# A nanobody against a DUF4286 family protein from unclassified Dysgonomonas

Target sequence: MFIYNTTFHIDDDILDDGLVFLKKVYIPQALVSGELYEARLSFIHHQHEESGSSFSLQFRTQSVEDLNNWAQTDGFILQQKMVELFGNKMTGFNTLLEEIDFYK

Starting nanobody, numbered sequentially like the target: EVQLQESGGGLVQAGGSLRLSCAASGSISNVIMTGWYRQAPGKQREVVAVILDSDSAIYVDSVKGRFTISRDNAKNTVYLQMNSLKPEDTAVYYCNVDYLGDGFLTEWGKGTLVTVSS

Computed backbone of the complex, before any changes:
Amino acid sequence: MFIYNTTFHIDDDILDDGLVFLKKVYIPQALVSGELYEARLSFIHHQHEESGSSFSLQFRTQSVEDLNNWAQTDGFILQQKMVELFGNKMTGFNTLLEEIDFYK
Amino acid sequence: EVQLQESGGGLVQAGGSLRLSCAASGSISNVIMTGWYRQAPGKQREVVAVILDSDSAIYVDSVKGRFTISRDNAKNTVYLQMNSLKPEDTAVYYCNVDYLGDGFLTEWGKGTLVTVSS
């Protein structure tokens, strides 16, 4: 089981627009192919004062192959749209997680 | 298939206003967003404004407060109201639509020229 995490940083002056894009465009479209599923959007609380806000967007995926297929298709287009709309005021850093164990 | 037809371009004095229209025809389902882009001579095409299926709008900084994107669902038409026009707004304006087919698909209009004279 893999978790595809993107940590987004969004500048203050486009925060509302950036969140609308994530909730109304990015997430719905990222789920369409079924290669990614179970989206979770979380606000990241920082320990230090900084400008802007950071968010974690996580999807489950079954394999690295599924993630790569998505990233080369829908993921690429969604990234291009984000750059077109927001430029460098909204940036993302990707991390692939593999669930080792689950404890309840 | 979606076909897009732009209208409303022309010559206008600086400080003036102009309203662009983008009428969509054909089958229009699963639209994600509709937008306006522009390309000035010798420059890359840039986004101006988009309107999402939720009616939320996103604007590039250079047009915020001057331009307004809106939609008339009864006419399948998206508008760009352009106020306080400046010579640097001179460009060919293109509309586009992003929609869901087998993946993320985009259609473009042919463009309409806007010239703002000083």

All structures and effects on binding described here are computational predictions, not experimental measurements.

## 1. D102R

The first variant replaced the nanobody's D102, a CDR3 aspartate with no steady target contact, with arginine. The modelled interaction became much stronger, and D102R entered the baseline.

R102 formed a salt bridge with target E35, a carboxylate that an aspartate would tend to repel. The neighboring CDR3 residues engaged too: L100 packed against target P28, and the backbones of G101 and G103 hydrogen-bonded to target Q29 and D74, respectively. Nanobody I32 lost its contact with Q29. The charge reversal probably helped seat the whole loop.

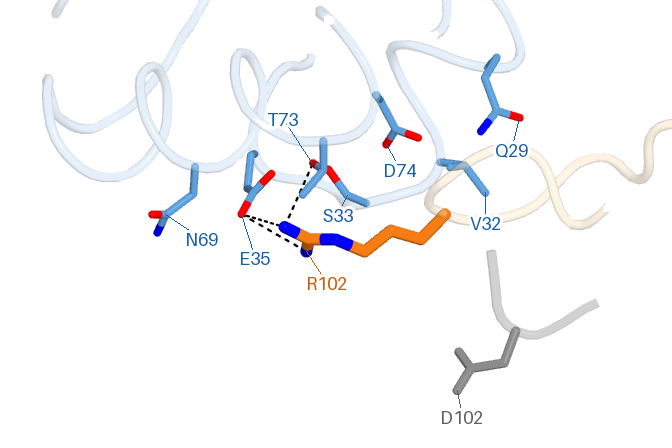
D102R near target Q29, V32, S33, E35 and D74, with the old side chain overlaid in gray, the new one in orange and target residues in blue. Throughout, dashed lines are the polar contacts of just the one model drawn; the text follows the consensus of the predictions, so the two can differ.

## 2. G101R

G101, next door in CDR3, hydrogen-bonded to target Q29 through its backbone. The calculation favored arginine here, and the baseline now carried both D102R and G101R.

R101 kept the same backbone bond without adding a side-chain contact, while I32 in CDR1 came to rest against target V25. The local contacts do not explain the gain, although replacing a flexible glycine may have steadied the loop.

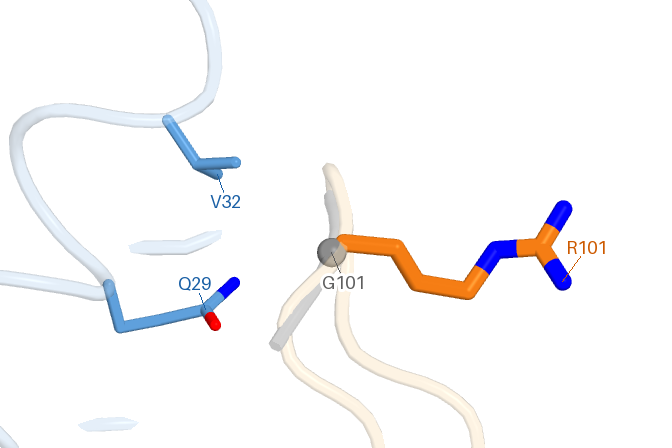
G101R beside target Q29 and V32.

## 3. L52W

In CDR2, L52 lay against K24 and V25 on a target helix. Changing it to tryptophan weakened the modelled interaction, so leucine stayed.

W52 retained both partners and also reached target V20. In the framework, Y37 gained packing against target E84 as V47 lost it. The bulky indole may have shifted the fit slightly, at a cost its extra reach did not repay.

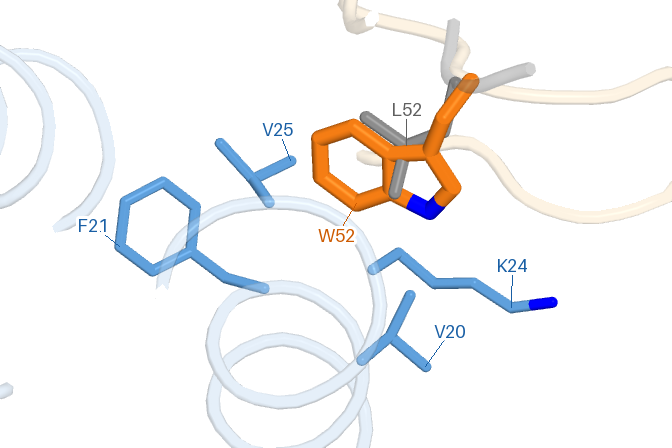
L52W with target V20, F21, K24 and V25.

## 4. I58D

This mutation put aspartate in place of CDR2's I58, which packed against target D17 and F86. It was strongly disfavored by the calculation and was not kept.

The variant could not be placed on the target with confidence, leaving no new contacts to interpret. Presumably the aspartate both removed nonpolar packing against F86 and brought a negative charge up to the acidic D17.

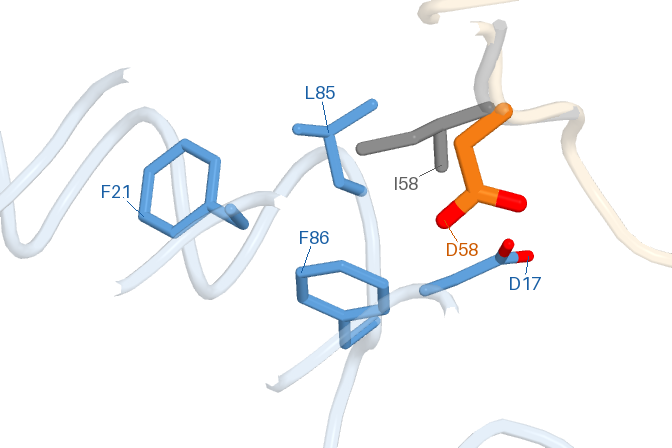
I58D overlaid on the baseline complex, near target D17, F21, L85 and F86.

## 5. M33F

M33 in CDR1 rested against target K81 and was exchanged for phenylalanine. The modelled interaction was far weaker, and the baseline kept methionine.

Here too, no reliable binding arrangement emerged. Both residues are hydrophobic, so shape is the likelier issue: methionine can bend to follow a lysine's aliphatic stem, whereas a rigid ring may not fit the same space.

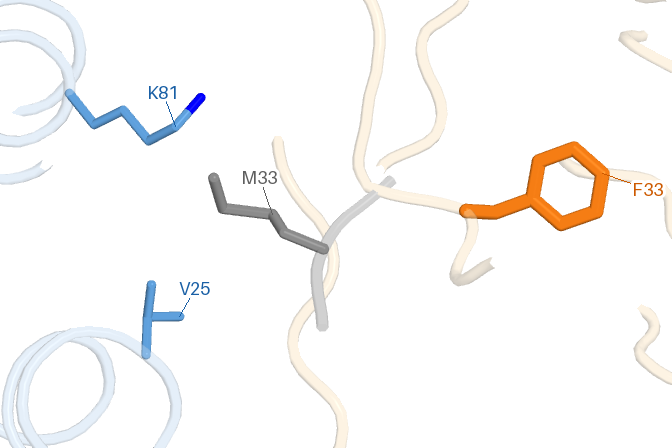
M33F superimposed on the baseline complex, with target V25 and K81.

## 6. D98I

Target K81 also formed a salt bridge with D98 in CDR3, which this variant changed to isoleucine. The computed interaction was essentially unchanged, and D98 remained in the baseline.

I98 only grazed K81, and nanobody F104 lost its packing against that lysine. Meanwhile, framework Y37 gained a hydrogen bond to K81 and packed against target E84. Those contacts may have compensated, or the salt bridge may have been worth little once the cost of shedding water was paid.

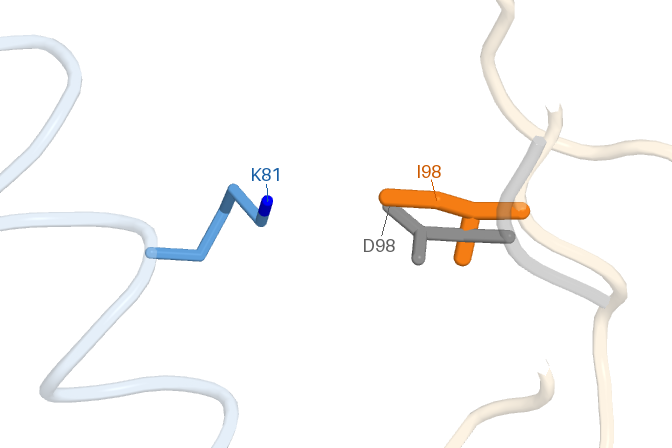
D98I next to target K81.

## 7. F104S

The ring of F104 in CDR3 lay among target Q29, I77, L78 and K81. With serine in its place, the modelled interaction got weaker, and the mutation was dropped.

S104 touched only I77. A small polar side chain cannot cover the nonpolar surface offered by I77, L78 and the stem of K81, and that lost burial probably accounts for the decline.

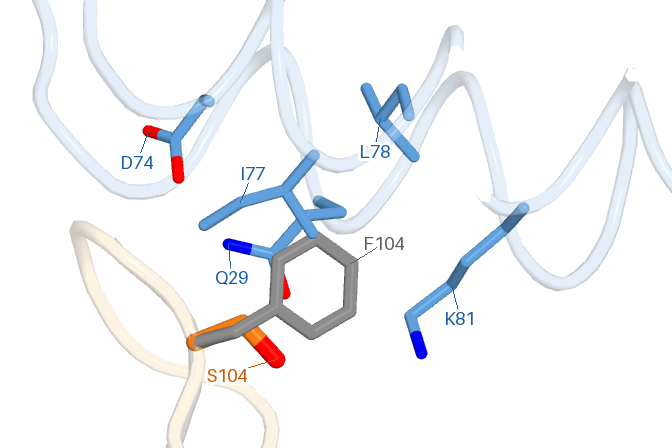
F104S among target Q29, D74, I77, L78 and K81.

## 8. L100T

L100, also in CDR3, packed against target P28, Q29 and V32. The calculation heavily disfavored replacing it with threonine, leaving the baseline as it was.

T100 had no persistent partner, and the nanobody adopted a different pose. Threonine is shorter and more polar than leucine and probably could not fill this patch. The change of pose suggests that L100 helps position the whole nanobody.

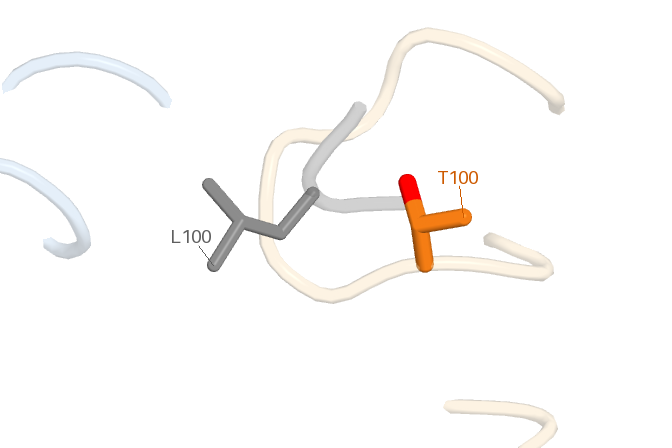
L100T with the baseline nanobody overlaid on the variant's pose.

## 9. L100W

The same leucine, on target P28, Q29 and V32, was next changed to tryptophan. This also made the modelled interaction much weaker, and L100 was retained.

W100 still touched V32 and reached target D74, but it left P28 and Q29. Nanobody Y37 gained a hydrogen bond to target K81. Together with the threonine result, this suggests that the patch needs a hydrophobic side chain of about leucine's size and shape.

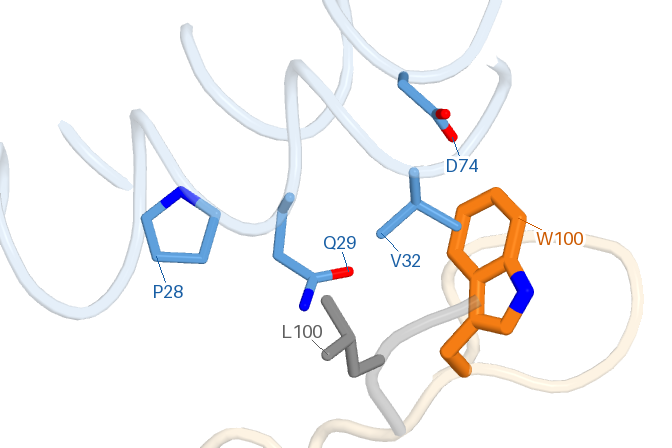
L100W with target P28, Q29, V32 and D74.

## 10. I32Y

In CDR1, I32 packed against target V25. Tyrosine at this position was strongly disfavored by the calculation and was not carried forward.

Y32 found no lasting contact, and V50 in CDR2 lost its packing against target L85. Isoleucine against valine is a compact aliphatic pairing. The longer phenolic side chain apparently could not reproduce it and may have disturbed the fit farther along the interface.

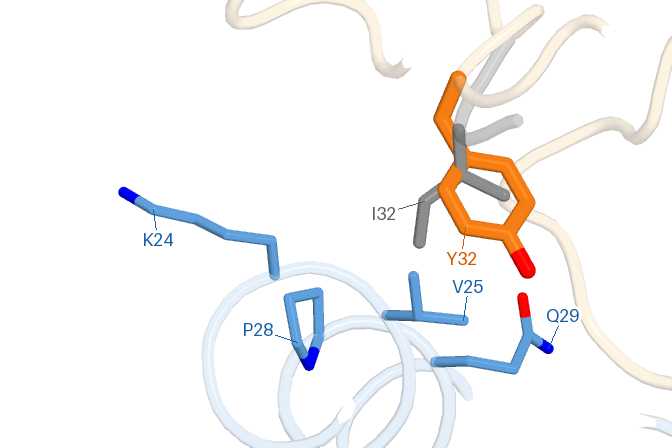
I32Y near target K24, V25, P28 and Q29.

## 11. L52Y

Tyrosine was then tried in place of L52, the CDR2 residue on target K24 and V25. The modelled interaction weakened, and the baseline again kept leucine.

Y52 touched target V20 and F21 as well as the original partners, and nanobody Y37 packed against target E84. As with tryptophan, broader contact came with a poorer prediction. The contacts alone do not say why, but leucine may simply sit more comfortably on this helix than an aromatic ring does.

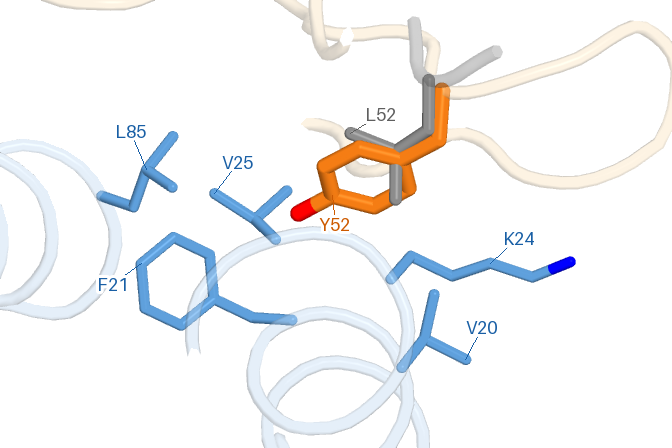
L52Y alongside target V20, F21, K24, V25 and L85.

## 12. A57Y

A57 in CDR2 made only glancing contact with target D17. Enlarging it to tyrosine was disfavored by the calculation, so alanine stayed.

Y57 did no more than brush D17 either. Nanobody L52 lost its contact with target K24, while Y37 gained packing against target E84. The added bulk found no real partner and may have nudged the neighboring part of CDR2 out of place.

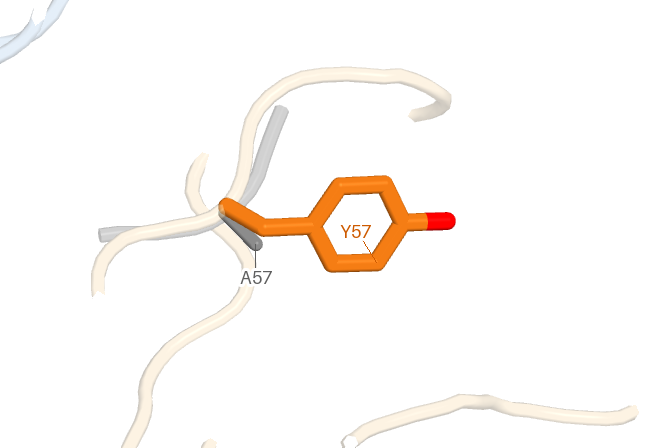
Close-up of A57Y in the nanobody.

## 13. I58E

This variant exchanged I58, with its packing against target D17 and F86, for glutamate. The modelled interaction weakened sharply, and the mutation was discarded.

As with aspartate, the prediction did not settle on a credible complex, so an extra methylene was no remedy. Both results fit a site that prefers nonpolar packing and resists a carboxylate near D17, though they do not separate those two effects.

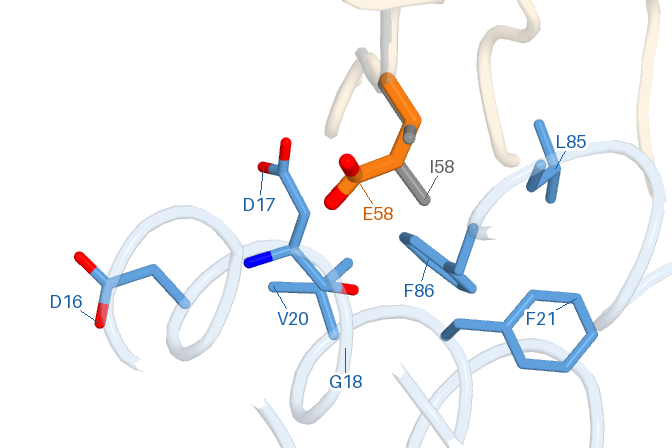
I58E overlaid on the baseline complex, near target D16, D17, F21, L85 and F86.

## 14. R101S

R101 in CDR3, whose backbone hydrogen-bonded to target Q29, was shortened to serine. The calculation showed no clear preference, and arginine remained in the baseline.

S101 preserved the backbone bond. The earlier gain from G101R therefore seems not to have depended on arginine's charge or length. A non-glycine residue that limits backbone flexibility would account for both results, although that remains an inference.

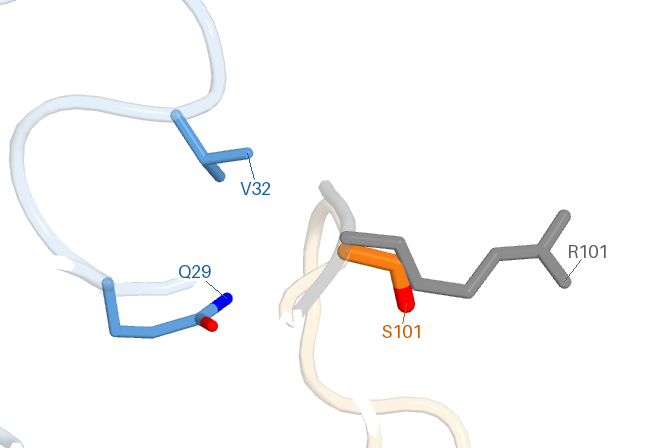
R101S beside target Q29 and V32.

## 15. I32K

I32, the CDR1 contact with target V25, was changed to lysine. A much weaker modelled interaction resulted, and isoleucine was kept.

K32 held no steady contact, and the nanobody sat differently on the target. A flexible, charged side chain is a poor partner for valine. Since tyrosine also lost this contact, the position appears to call for a compact hydrophobic residue.

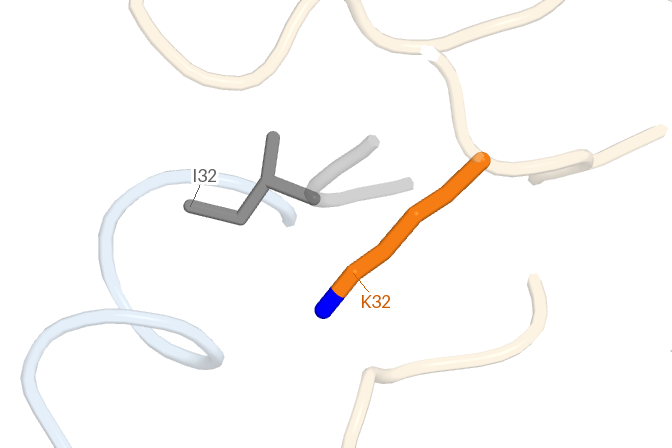
I32K with the baseline nanobody superimposed on the variant's pose.

## 16. G103S

G103 in CDR3 hydrogen-bonded through its backbone to target D74. The calculation strongly disfavored serine here, and the baseline retained glycine.

S103 lost that bond and made no stable contact in its place. Glycine allows backbone angles and close approaches that other residues struggle to match, so even a small side chain may have kept the loop from meeting D74.

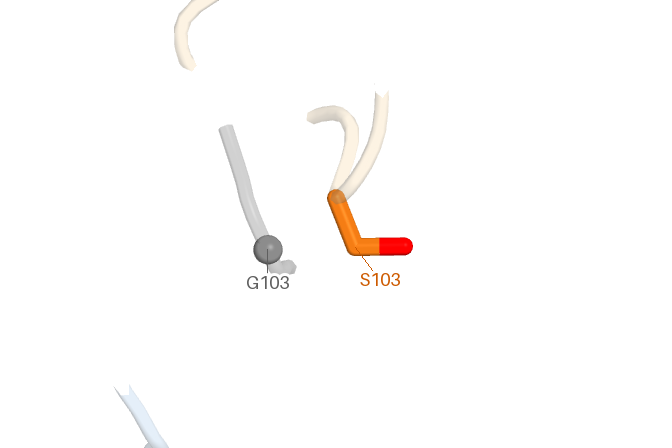
G103S with the baseline nanobody overlaid on the variant's pose.

## 17. A57I

A57, which just brushed target D17 from CDR2, was replaced with isoleucine. The modelled interaction got weaker, and the baseline was unchanged.

I57 remained at the fringe of D17. Nanobody S54 picked up packing against target K24, but L52 lost that contact and F104 lost target K81. Both larger residues at position 57 thus separated L52 from K24, which suggests that bulk here disturbs the surrounding fit.

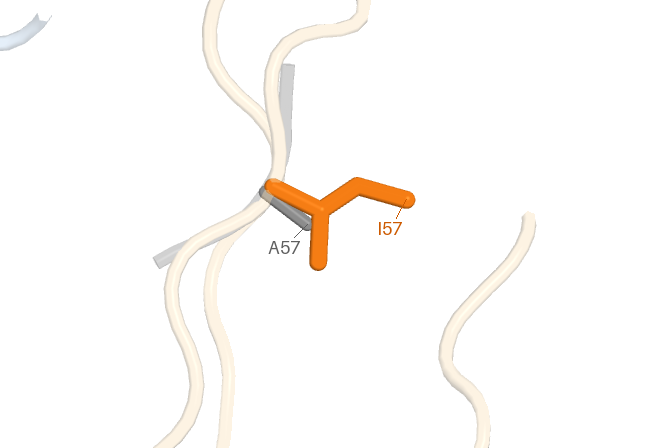
Close-up of A57I in the nanobody.

## 18. R102N

R102 in CDR3 packed against target S33 and formed the salt bridge with target E35. Substituting asparagine greatly weakened the modelled interaction, so arginine stayed.

N102 had no consistent target contact. Elsewhere, nanobody I32, V47 and L100 lost their packing against target V25, E84 and P28, respectively, although Y37 gained packing against E84. Removing the original negative charge was evidently not enough: the benefit of D102R probably came from arginine's positive charge and reach.

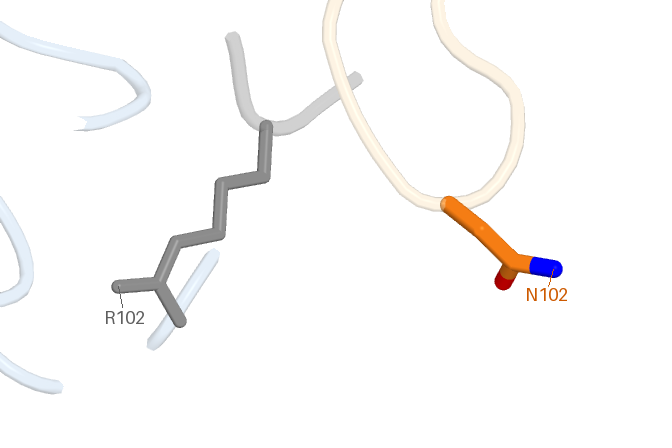
R102N with the baseline nanobody superimposed on the variant's pose.

## The resulting design

The best design carried D102R and G101R. The calculation favored it by a wide margin over the starting nanobody, although its predicted interface was only moderately confident.

Final sequence: EVQLQESGGGLVQAGGSLRLSCAASGSISNVIMTGWYRQAPGKQREVVAVILDSDSAIYVDSVKGRFTISRDNAKNTVYLQMNSLKPEDTAVYYCNVDYLRRGFLTEWGKGTLVTVSS

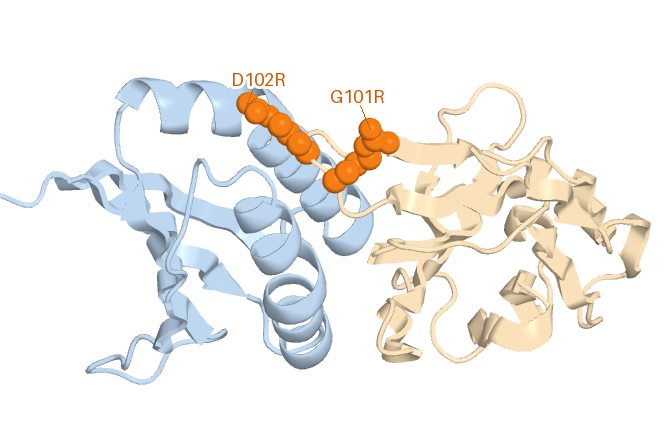
The final complex, with the target in pale blue, the nanobody in pale orange and the side chains of R101 and R102 as orange spheres.

## What this target wants from a binder

In CDR3, the predictions favor a long, positively charged side chain at 102 to reach target E35, and glycine at 103 for the backbone bond to target D74. Position 101 meets target Q29 through its backbone, and serine served about as well as arginine. The salt bridge from D98 to target K81 appeared replaceable.

Elsewhere they favor well-fitted hydrophobic side chains against the target's helices: L100 on P28, Q29 and V32; F104 on Q29, I77, L78 and K81; I32 on V25; M33 on K81; L52 on K24 and V25; and I58 on D17 and F86. Nanobody Y37, V47 and V50 met target E84 or L85, and D61 paired with target K89 while lying near the like-charged D13, but these positions were not varied.

The calculations argue against acidic residues at binder positions 58 and 102, lysine at 32, small polar residues at 100, 102, 103 and 104, and extra bulk at 57. They also disfavor the aromatic replacements tried at 32, 33, 52 and 100, even where the ring touched more of the target.